The target is GrlR, a bacterial negative regulator of the type III secretion system.

Target sequence: MREGLYKVQFRTQLGDGAGVFVLCDGRILGGDSIMYFTGAYNDKDGQFTADVHAIRHTASPNNFSVFGADDIHVHLSGTTVGDSGQVIGKADEAPKVDFQAIFSRVADL

Starting nanobody, numbered sequentially along the chain: QVQLVESGGGLVQAEGSLRLSCLVSGDIDDTYIMGWYRQAPGKQREFVARIDLTDSTYYADSVRGRFTISKDNSKKTLYLQMGSLQPEDTAVYYCRLIASGSYWGQGTQVTVSS

Here is the predicted structure of the unmutated complex.
């Protein structure tokens, strides 16, 4: 998985959304219109994993995280091919939420 | 199919109290969040209170300290305990449930007289 800027599209039982993130030096950093996230990733032989901490960045009472909570720890796993990937995820604070996402590279660092 | 039915509204004097209820019926998974919104005549619908999936509660500044949101999962019912009511709290109050879609109740009128 090349370092770079990525776009992501994601979905749970609570809705869908889109965002951007950076992969750089084993770190994953990104966000969407509601949440930002920071964490670490590993990509080995097309096996992608990440652990991210997602926190609400904007007080918007009509907009909700797809996880239904404002401070969560998400564990992601999935596969990558070239500059694209797909993952499933679980949040420690909302274990009933089924997260899925697809992502692809949109720019160099 | 999910249906939300609010009840408990009515006419109350200023400084009074009311308890709103929202009964959830229909076939739905346990993964949802719920909240209360209100709309006064000629105004946009505004957020009042929410319970998230971690059971954390959130309130609009205008009601914090006076209103309490709670739920009873065994009765599939969301509550809003409203205290220290003022004429400015007069509105139609709506229950909202967010899951794979967004669902609204029909609303219940709360009227606070001075």
């Amino acid at each position: 998985m090349r370092e770079g800027l990525y776009k992501v599209q994601f979905r749970t039982q609570l809705g869908d959304g889109a965002g951007v993130f950076v992969l750089c030096d084993g770190r994953i950093l990104g966000g969407d219109s509601i949440m930002y996230f920071t964490g670490a990733y590993n990509d080995k032989d097309g096996q992608f994993t990440a652990d991210v901490h997602a926190i609400r960045h904007t007080a918007s009472p009509n907009n909700f995280s797809v996880f239904g909570a404002d401070d969560i720890h998400v564990h992601l796993s999935g596969t990558t091919v070239g500059d694209s990937g797909q993952v499933i995820g679980k949040a420690d604070e909302a274990p009933k939420v089924d997260f899925q996402a697809i992502f692809s590279r949109v720019a160099d660092l | 199919q999910v249906q939300l039915v609010e009840s408990g509204g009515g006419l109350v004097q200023a400084e009074g109290s009311l308890r709103l209820s929202c009964l959830v019926s229909g076939d739905i998974d346990d993964t949802y969040i719920m909240g209360w919104y209100r709309q006064a005549p000629g105004k946009q619908r505004e957020f009042v209170a929410r319970i998230d999936l971690t059971d954390s509660t959130y309130y609009a500044d205008s009601v914090r300290g006076r209103f309490t949101i709670s739920k009873d999962n065994s009765k599939k019912t969301l509550y809003l305990q409203m205290g220290s009511l003022q004429p400015e709290d007069t509105a139609v109050y709506y229950c909202r449930l967010i899951a794979s879609g967004s669902y609204w109740g029909q609303g219940t009128q709360v009227t606070v007289s001075s």

All structures and outcomes here come from computation, and none has been measured.

The first candidate combines p.Ile33Ala in CDR1 with p.Leu53Ala in CDR2. Ile33 rests against target Phe64, while Leu53 lies on target Gly68 and shares a backbone hydrogen bond with it. For this pair, the model expects binding to fall sharply. No reliable pose emerges. Lost hydrophobic contact is a plausible cause, though neither mutation can be singled out. The starting design remains the incumbent.

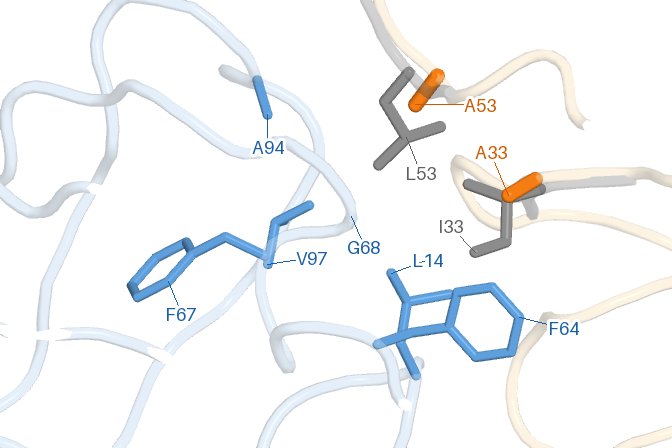
Mutations p.Ile33Ala and p.Leu53Ala are overlaid on the earlier pose near target Phe64 and Gly68, with old side chains gray, new ones orange and target residues blue. In every panel, a dashed line is a polar contact in that particular model; some don't hold up in repeat predictions, and the text doesn't count them.

The next candidate carries p.Ile33Trp and p.Asp52Ser, replacing residues that touch target Phe64 and Ala69, respectively. With these in place, predicted binding falls steeply. The nanobody cannot be placed with confidence. Tryptophan may be too bulky beside Phe64, but losing the aspartate could also matter.

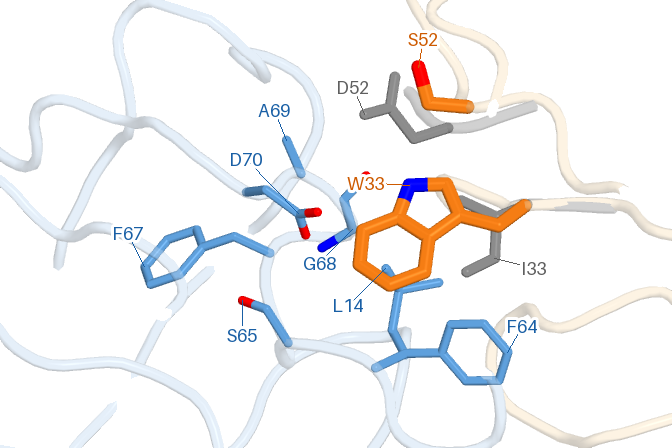
Mutations p.Ile33Trp and p.Asp52Ser are overlaid on the earlier pose near target Phe64 and Ala69.

Mutation p.Leu53Val shortens the side chain lying on target Gly68. This change in the binder is expected to leave affinity about the same. Valine keeps both the packing and the backbone hydrogen bond, suggesting that a smaller hydrophobic residue suffices, although binder Thr31 loses touch with target Gln13. The incumbent stays.

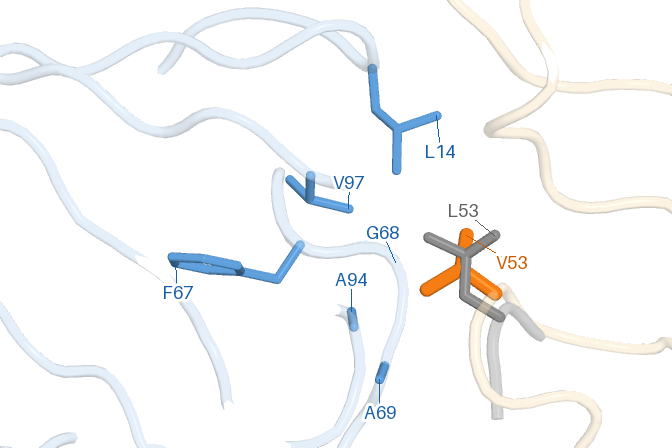
Mutation p.Leu53Val is shown with target Leu14, Phe67 and Gly68.

In CDR1, p.Thr31Glu puts an acid where threonine meets target Gln13. For this mutation, the model expects binding to fall. There is no dependable pose to explain why. A long, charged side chain may be hard to accommodate near target Leu14, even with target Lys96 close by.

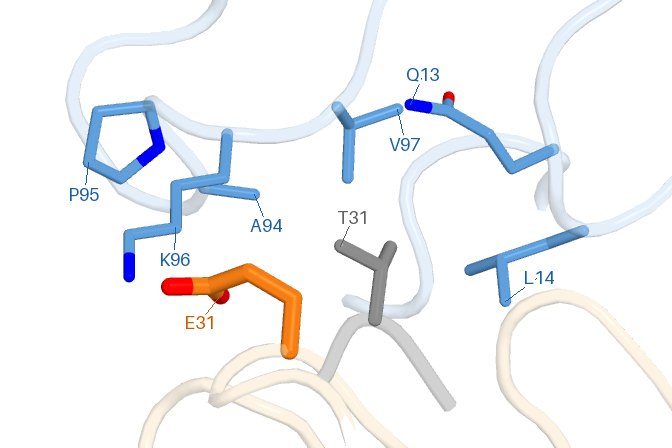
Mutation p.Thr31Glu is shown with target Gln13, Leu14 and Lys96.

Mutations p.Thr31Val and p.Leu53Met revisit the residues touching target Gln13 and Gly68. With both in place, predicted binding rises, and this candidate becomes the incumbent. Val31 contacts target Leu14 and Lys96 as well as Gln13, while Met53 preserves the interactions with Gly68. Trading a hydroxyl for a methyl plausibly suits this partly nonpolar patch, though the two mutations are not tested separately.

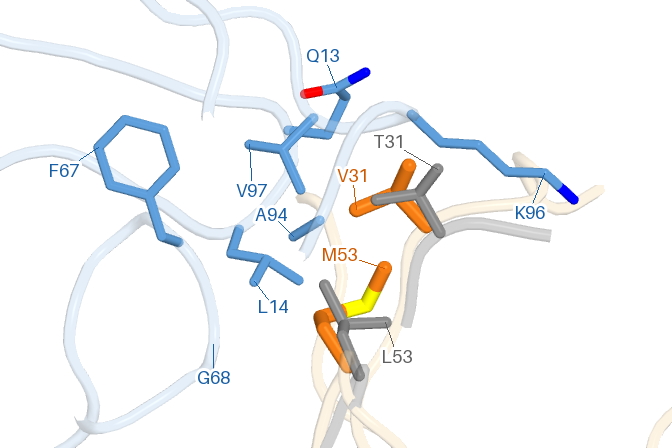
Mutations p.Thr31Val and p.Leu53Met appear with target Gln13, Leu14, Gly68 and Lys96.

The next candidate pairs p.Ser56Lys in CDR2 with p.Ala99Asn in CDR3. Ser56 has no lasting target contact, and Ala99 only grazes target Gln13, Leu14 and Gly15. The pair is expected to raise affinity, and both mutations are carried forward. Lys56 also finds no steady partner, and Asn99 merely brushes Gln13 and Leu14, so the contacts do not explain the gain.

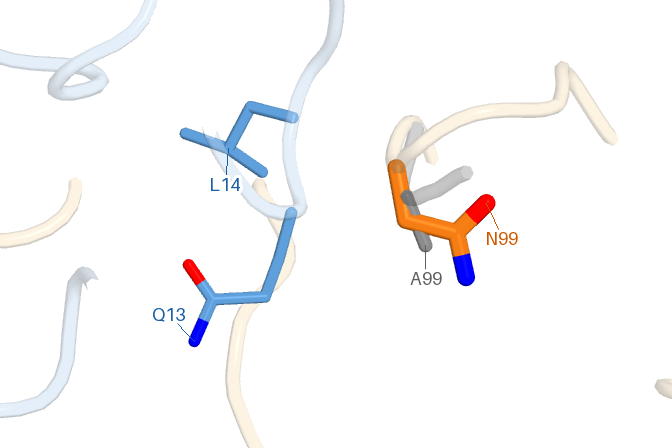
Mutation p.Ala99Asn is shown with target Gln13 and Leu14.

Mutations p.Tyr32Asp and p.Ile98Glu replace a tyrosine that skims target Leu14 and an isoleucine seated against target Phe64. For these, the model expects binding to fall sharply. No trustworthy pose remains. Stripping water from carboxylates beside hydrophobic residues is costly, which may account for the loss at either position.

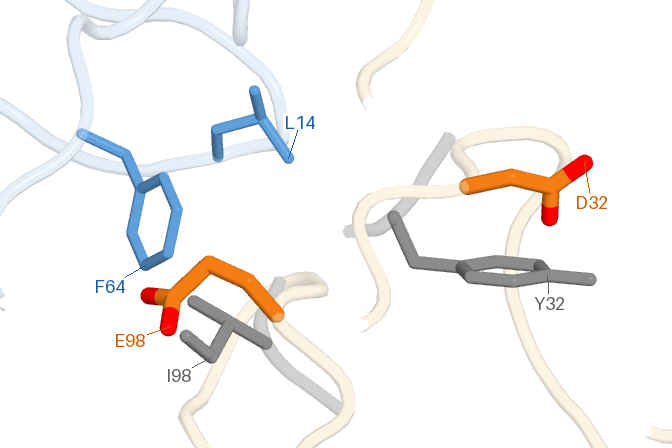
Mutations p.Tyr32Asp and p.Ile98Glu appear with target Leu14 and Phe64.

Another candidate carries p.Tyr58His and p.Ile98Leu. Tyr58 in CDR2 leans on target Asp70 and hydrogen bonds to it, while Ile98 touches target Phe64. With both in place, predicted binding stays about level, and neither is kept. Leu98 maintains the Phe64 contact, but His58 hardly reaches Asp70. This suggests that the tyrosine's hydrogen bond is dispensable and that position 98 accepts a similar aliphatic residue.

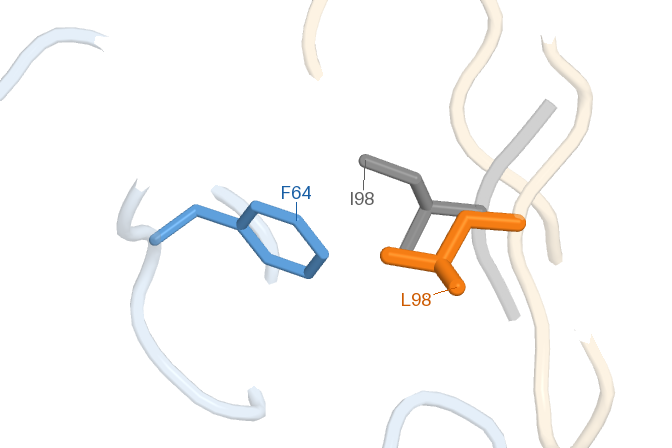
Mutation p.Ile98Leu is shown with target Phe64.

In CDR2, p.Thr54Arg replaces a small residue resting on target Glu93. This mutation is expected to lower affinity greatly. The model finds no convincing pose. Although arginine could in principle pair with the glutamate, its bulk may not fit here.

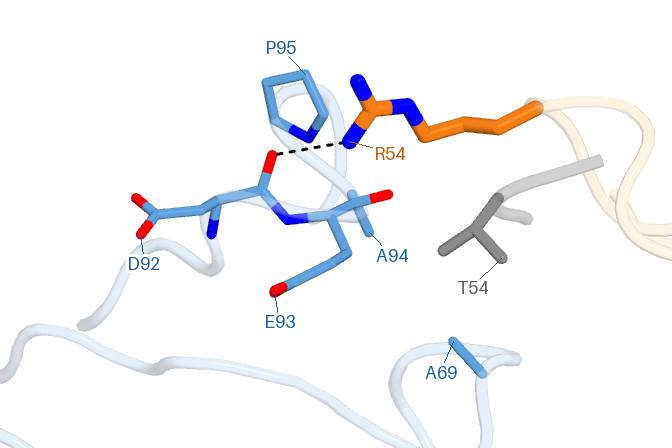
Mutation p.Thr54Arg is shown with target Asp92, Glu93 and Ala94.

Next come p.Ile33Met and p.Ser100Thr. In the incumbent, Ile33 touches target Leu14, Phe64 and Gly68, and Ser100 in CDR3 shares a backbone hydrogen bond with target Gln13. For this pair, the model expects binding to rise, making it the new incumbent. Met33 keeps the same partners, Thr100 adds packing against Gln13 to the backbone bond, and binder Asp52 now meets Gly68. A closer fit may underlie the gain, and either mutation could supply it.

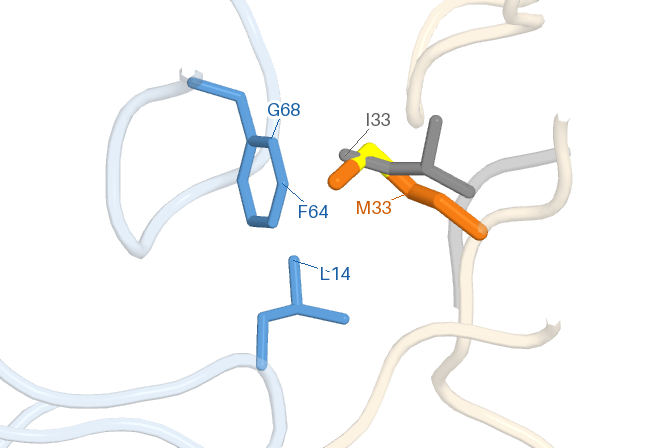
Mutation p.Ile33Met is shown with target Leu14, Phe64 and Gly68.

The following candidate joins p.Met53Ser with p.Asn99Pro. Met53 lies against target Leu14 and Gly68, with a backbone bond to the latter, while Asn99 lightly touches target Gln13 and Leu14. With these in place, predicted binding falls steeply. Ser53 keeps the backbone bond and adds a hydrogen bond to the backbone of target Phe67, but loses the packing. Pro99 remains marginal.

Elsewhere, binder Thr54 gains contact with target Ala94, while the binder loses Asp30's salt bridge to target Lys96, Tyr58's hydrogen bond to target Asp70 and Thr100's packing against Gln13. Lost hydrophobic cover, a CDR3 constrained by proline, or both could be responsible.

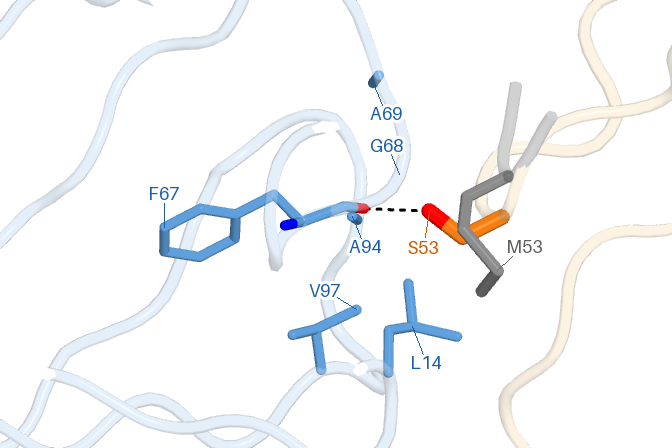
Mutation p.Met53Ser is shown with target Leu14, Phe67 and Gly68.

Mutation p.Thr100Gln lengthens the residue that holds target Gln13 through packing and a backbone bond. It is expected to raise affinity, and it joins the incumbent. Gln100 retains those interactions, lies against target Gly15, and hydrogen bonds to target Asp16 and the backbones of target Thr12 and Gly15. Its greater reach probably lets it engage more of this stretch of GrlR.

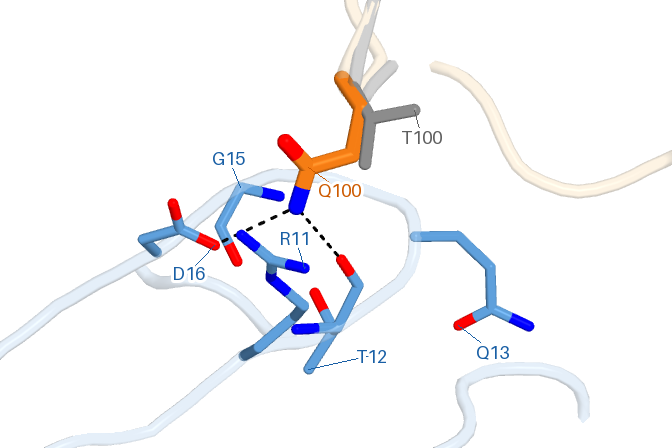
Mutation p.Thr100Gln is shown with target Thr12, Gln13, Gly15 and Asp16.

In CDR1, p.Asp29Leu alters a residue with no stable target contact. For this mutation, the model expects binding to hold, and the incumbent stays. Leu29 is likewise unengaged. Binder Asn99 gains a hydrogen bond to the backbone of target Gln13 while binder Asp30 loses its salt bridge, changes that may be minor or may cancel.

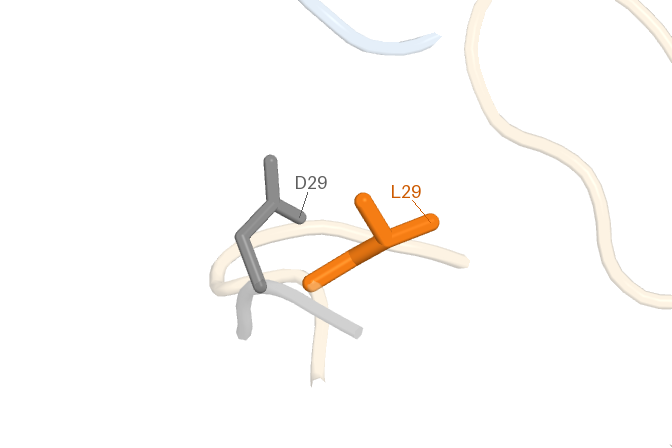
Mutation p.Asp29Leu is shown with no target residue near enough to draw.

Mutations p.Tyr59Met and p.Gln100Tyr change a CDR2 residue without a steady partner and the glutamine bonded along target Thr12 to Asp16. With both in place, predicted binding stays about level, and neither is adopted. Met59 makes no steady contact, and Tyr100 keeps only the interactions with target Gln13. Binder Val31 trades target Leu14 for Val97, and binder Ile98 picks up Leu14. The large ring and rearranged packing may make up for the lost hydrogen bonds.

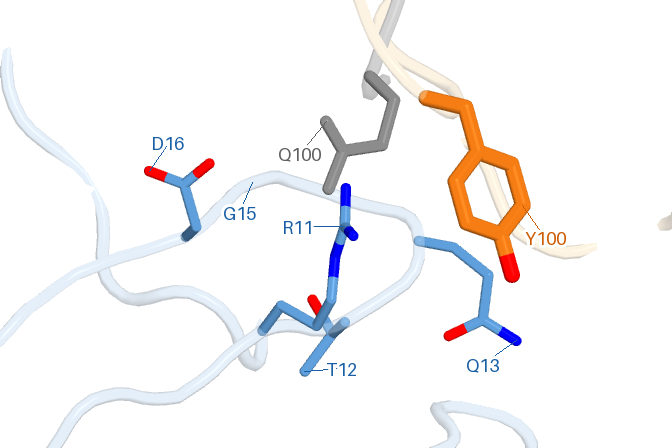
Mutation p.Gln100Tyr is shown with target Thr12, Gln13, Gly15 and Asp16.

Mutation p.Tyr58Lys removes the ring that touches and hydrogen bonds to target Asp70. It is expected to leave affinity essentially intact, and is not retained. Lys58 forms a salt bridge with Asp70, while binder Asp52 loses contact with target Gly68. One polar interaction appears to replace another without net benefit.

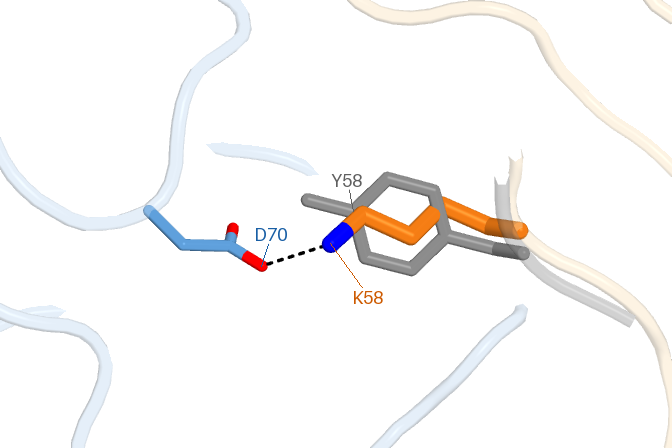
Mutation p.Tyr58Lys is shown with target Asp70.

Another candidate combines p.Asp29Leu and p.Tyr59Met, both at positions lacking steady target contact. For this pair, the model expects binding to hold, so the incumbent stands. Neither new residue engages GrlR, which probably explains the tolerance. Binder Asn99 again gains its bond to target Gln13, while binder Asp30 loses its salt bridge and binder Gln100 its bond to the backbone of target Gly15.

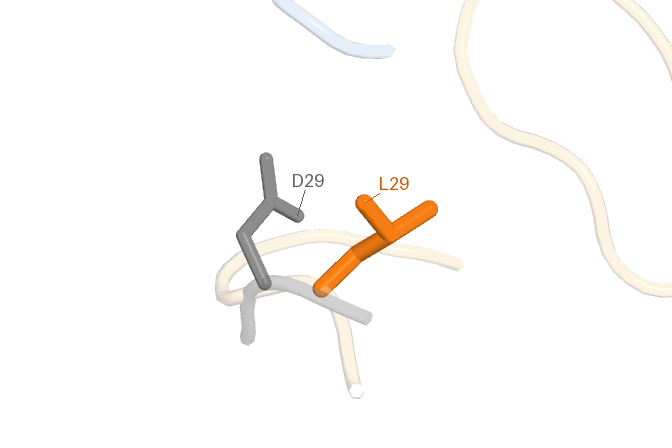
Mutation p.Asp29Leu appears with no target residue within drawing range.

The best design overall carries p.Thr31Val, p.Ile33Met, p.Leu53Met, p.Ser56Lys, p.Ala99Asn and p.Ser100Gln. It is predicted to bind far better than the starting nanobody, with a confidently modelled interface.

Final sequence: QVQLVESGGGLVQAEGSLRLSCLVSGDIDDVYMMGWYRQAPGKQREFVARIDMTDKTYYADSVRGRFTISKDNSKKTLYLQMGSLQPEDTAVYYCRLINQGSYWGQGTQVTVSS

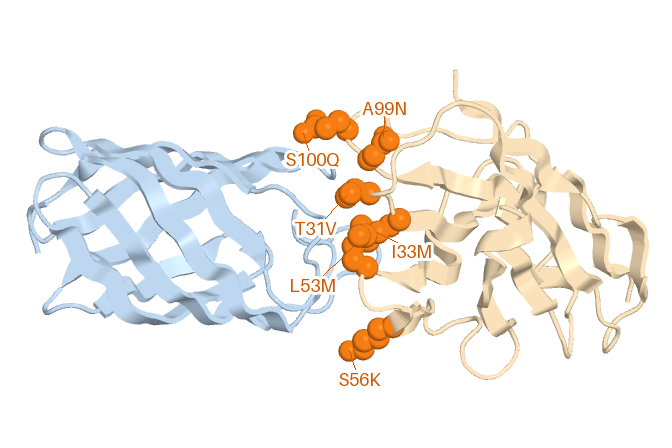
The whole final complex is shown with GrlR pale blue, the nanobody pale orange and side chains that differ from the start as orange spheres.

The predictions favor moderately sized hydrophobic side chains around target Leu14, Phe64 and Gly68. On the binder, that means valine at 31, methionine or isoleucine at 33, methionine, leucine or valine at 53, and isoleucine or leucine at 98. Backbone hydrogen bonds from binder positions 53 and 100 to target Gly68 and Gln13 flank this patch. Position 100 does best with a long side chain: glutamine reaches target Asp16, and tyrosine fares similarly in a paired change. Binder Phe47 stays against target Pro61 but is untested, while positions 29, 58 and 59 tolerate the substitutions tried.

The predictions disfavor glutamate at binder position 31 and arginine in place of the compact Thr54. On the less direct evidence of paired mutations, they also argue against acids at 32 and 98, alanine or tryptophan at 33, serine at 52, alanine or serine at 53, and proline at 99. They favor preserving the hydrophobic fit first, since a nearby opposite charge or an extra hydrogen bond does not reliably improve modelled binding.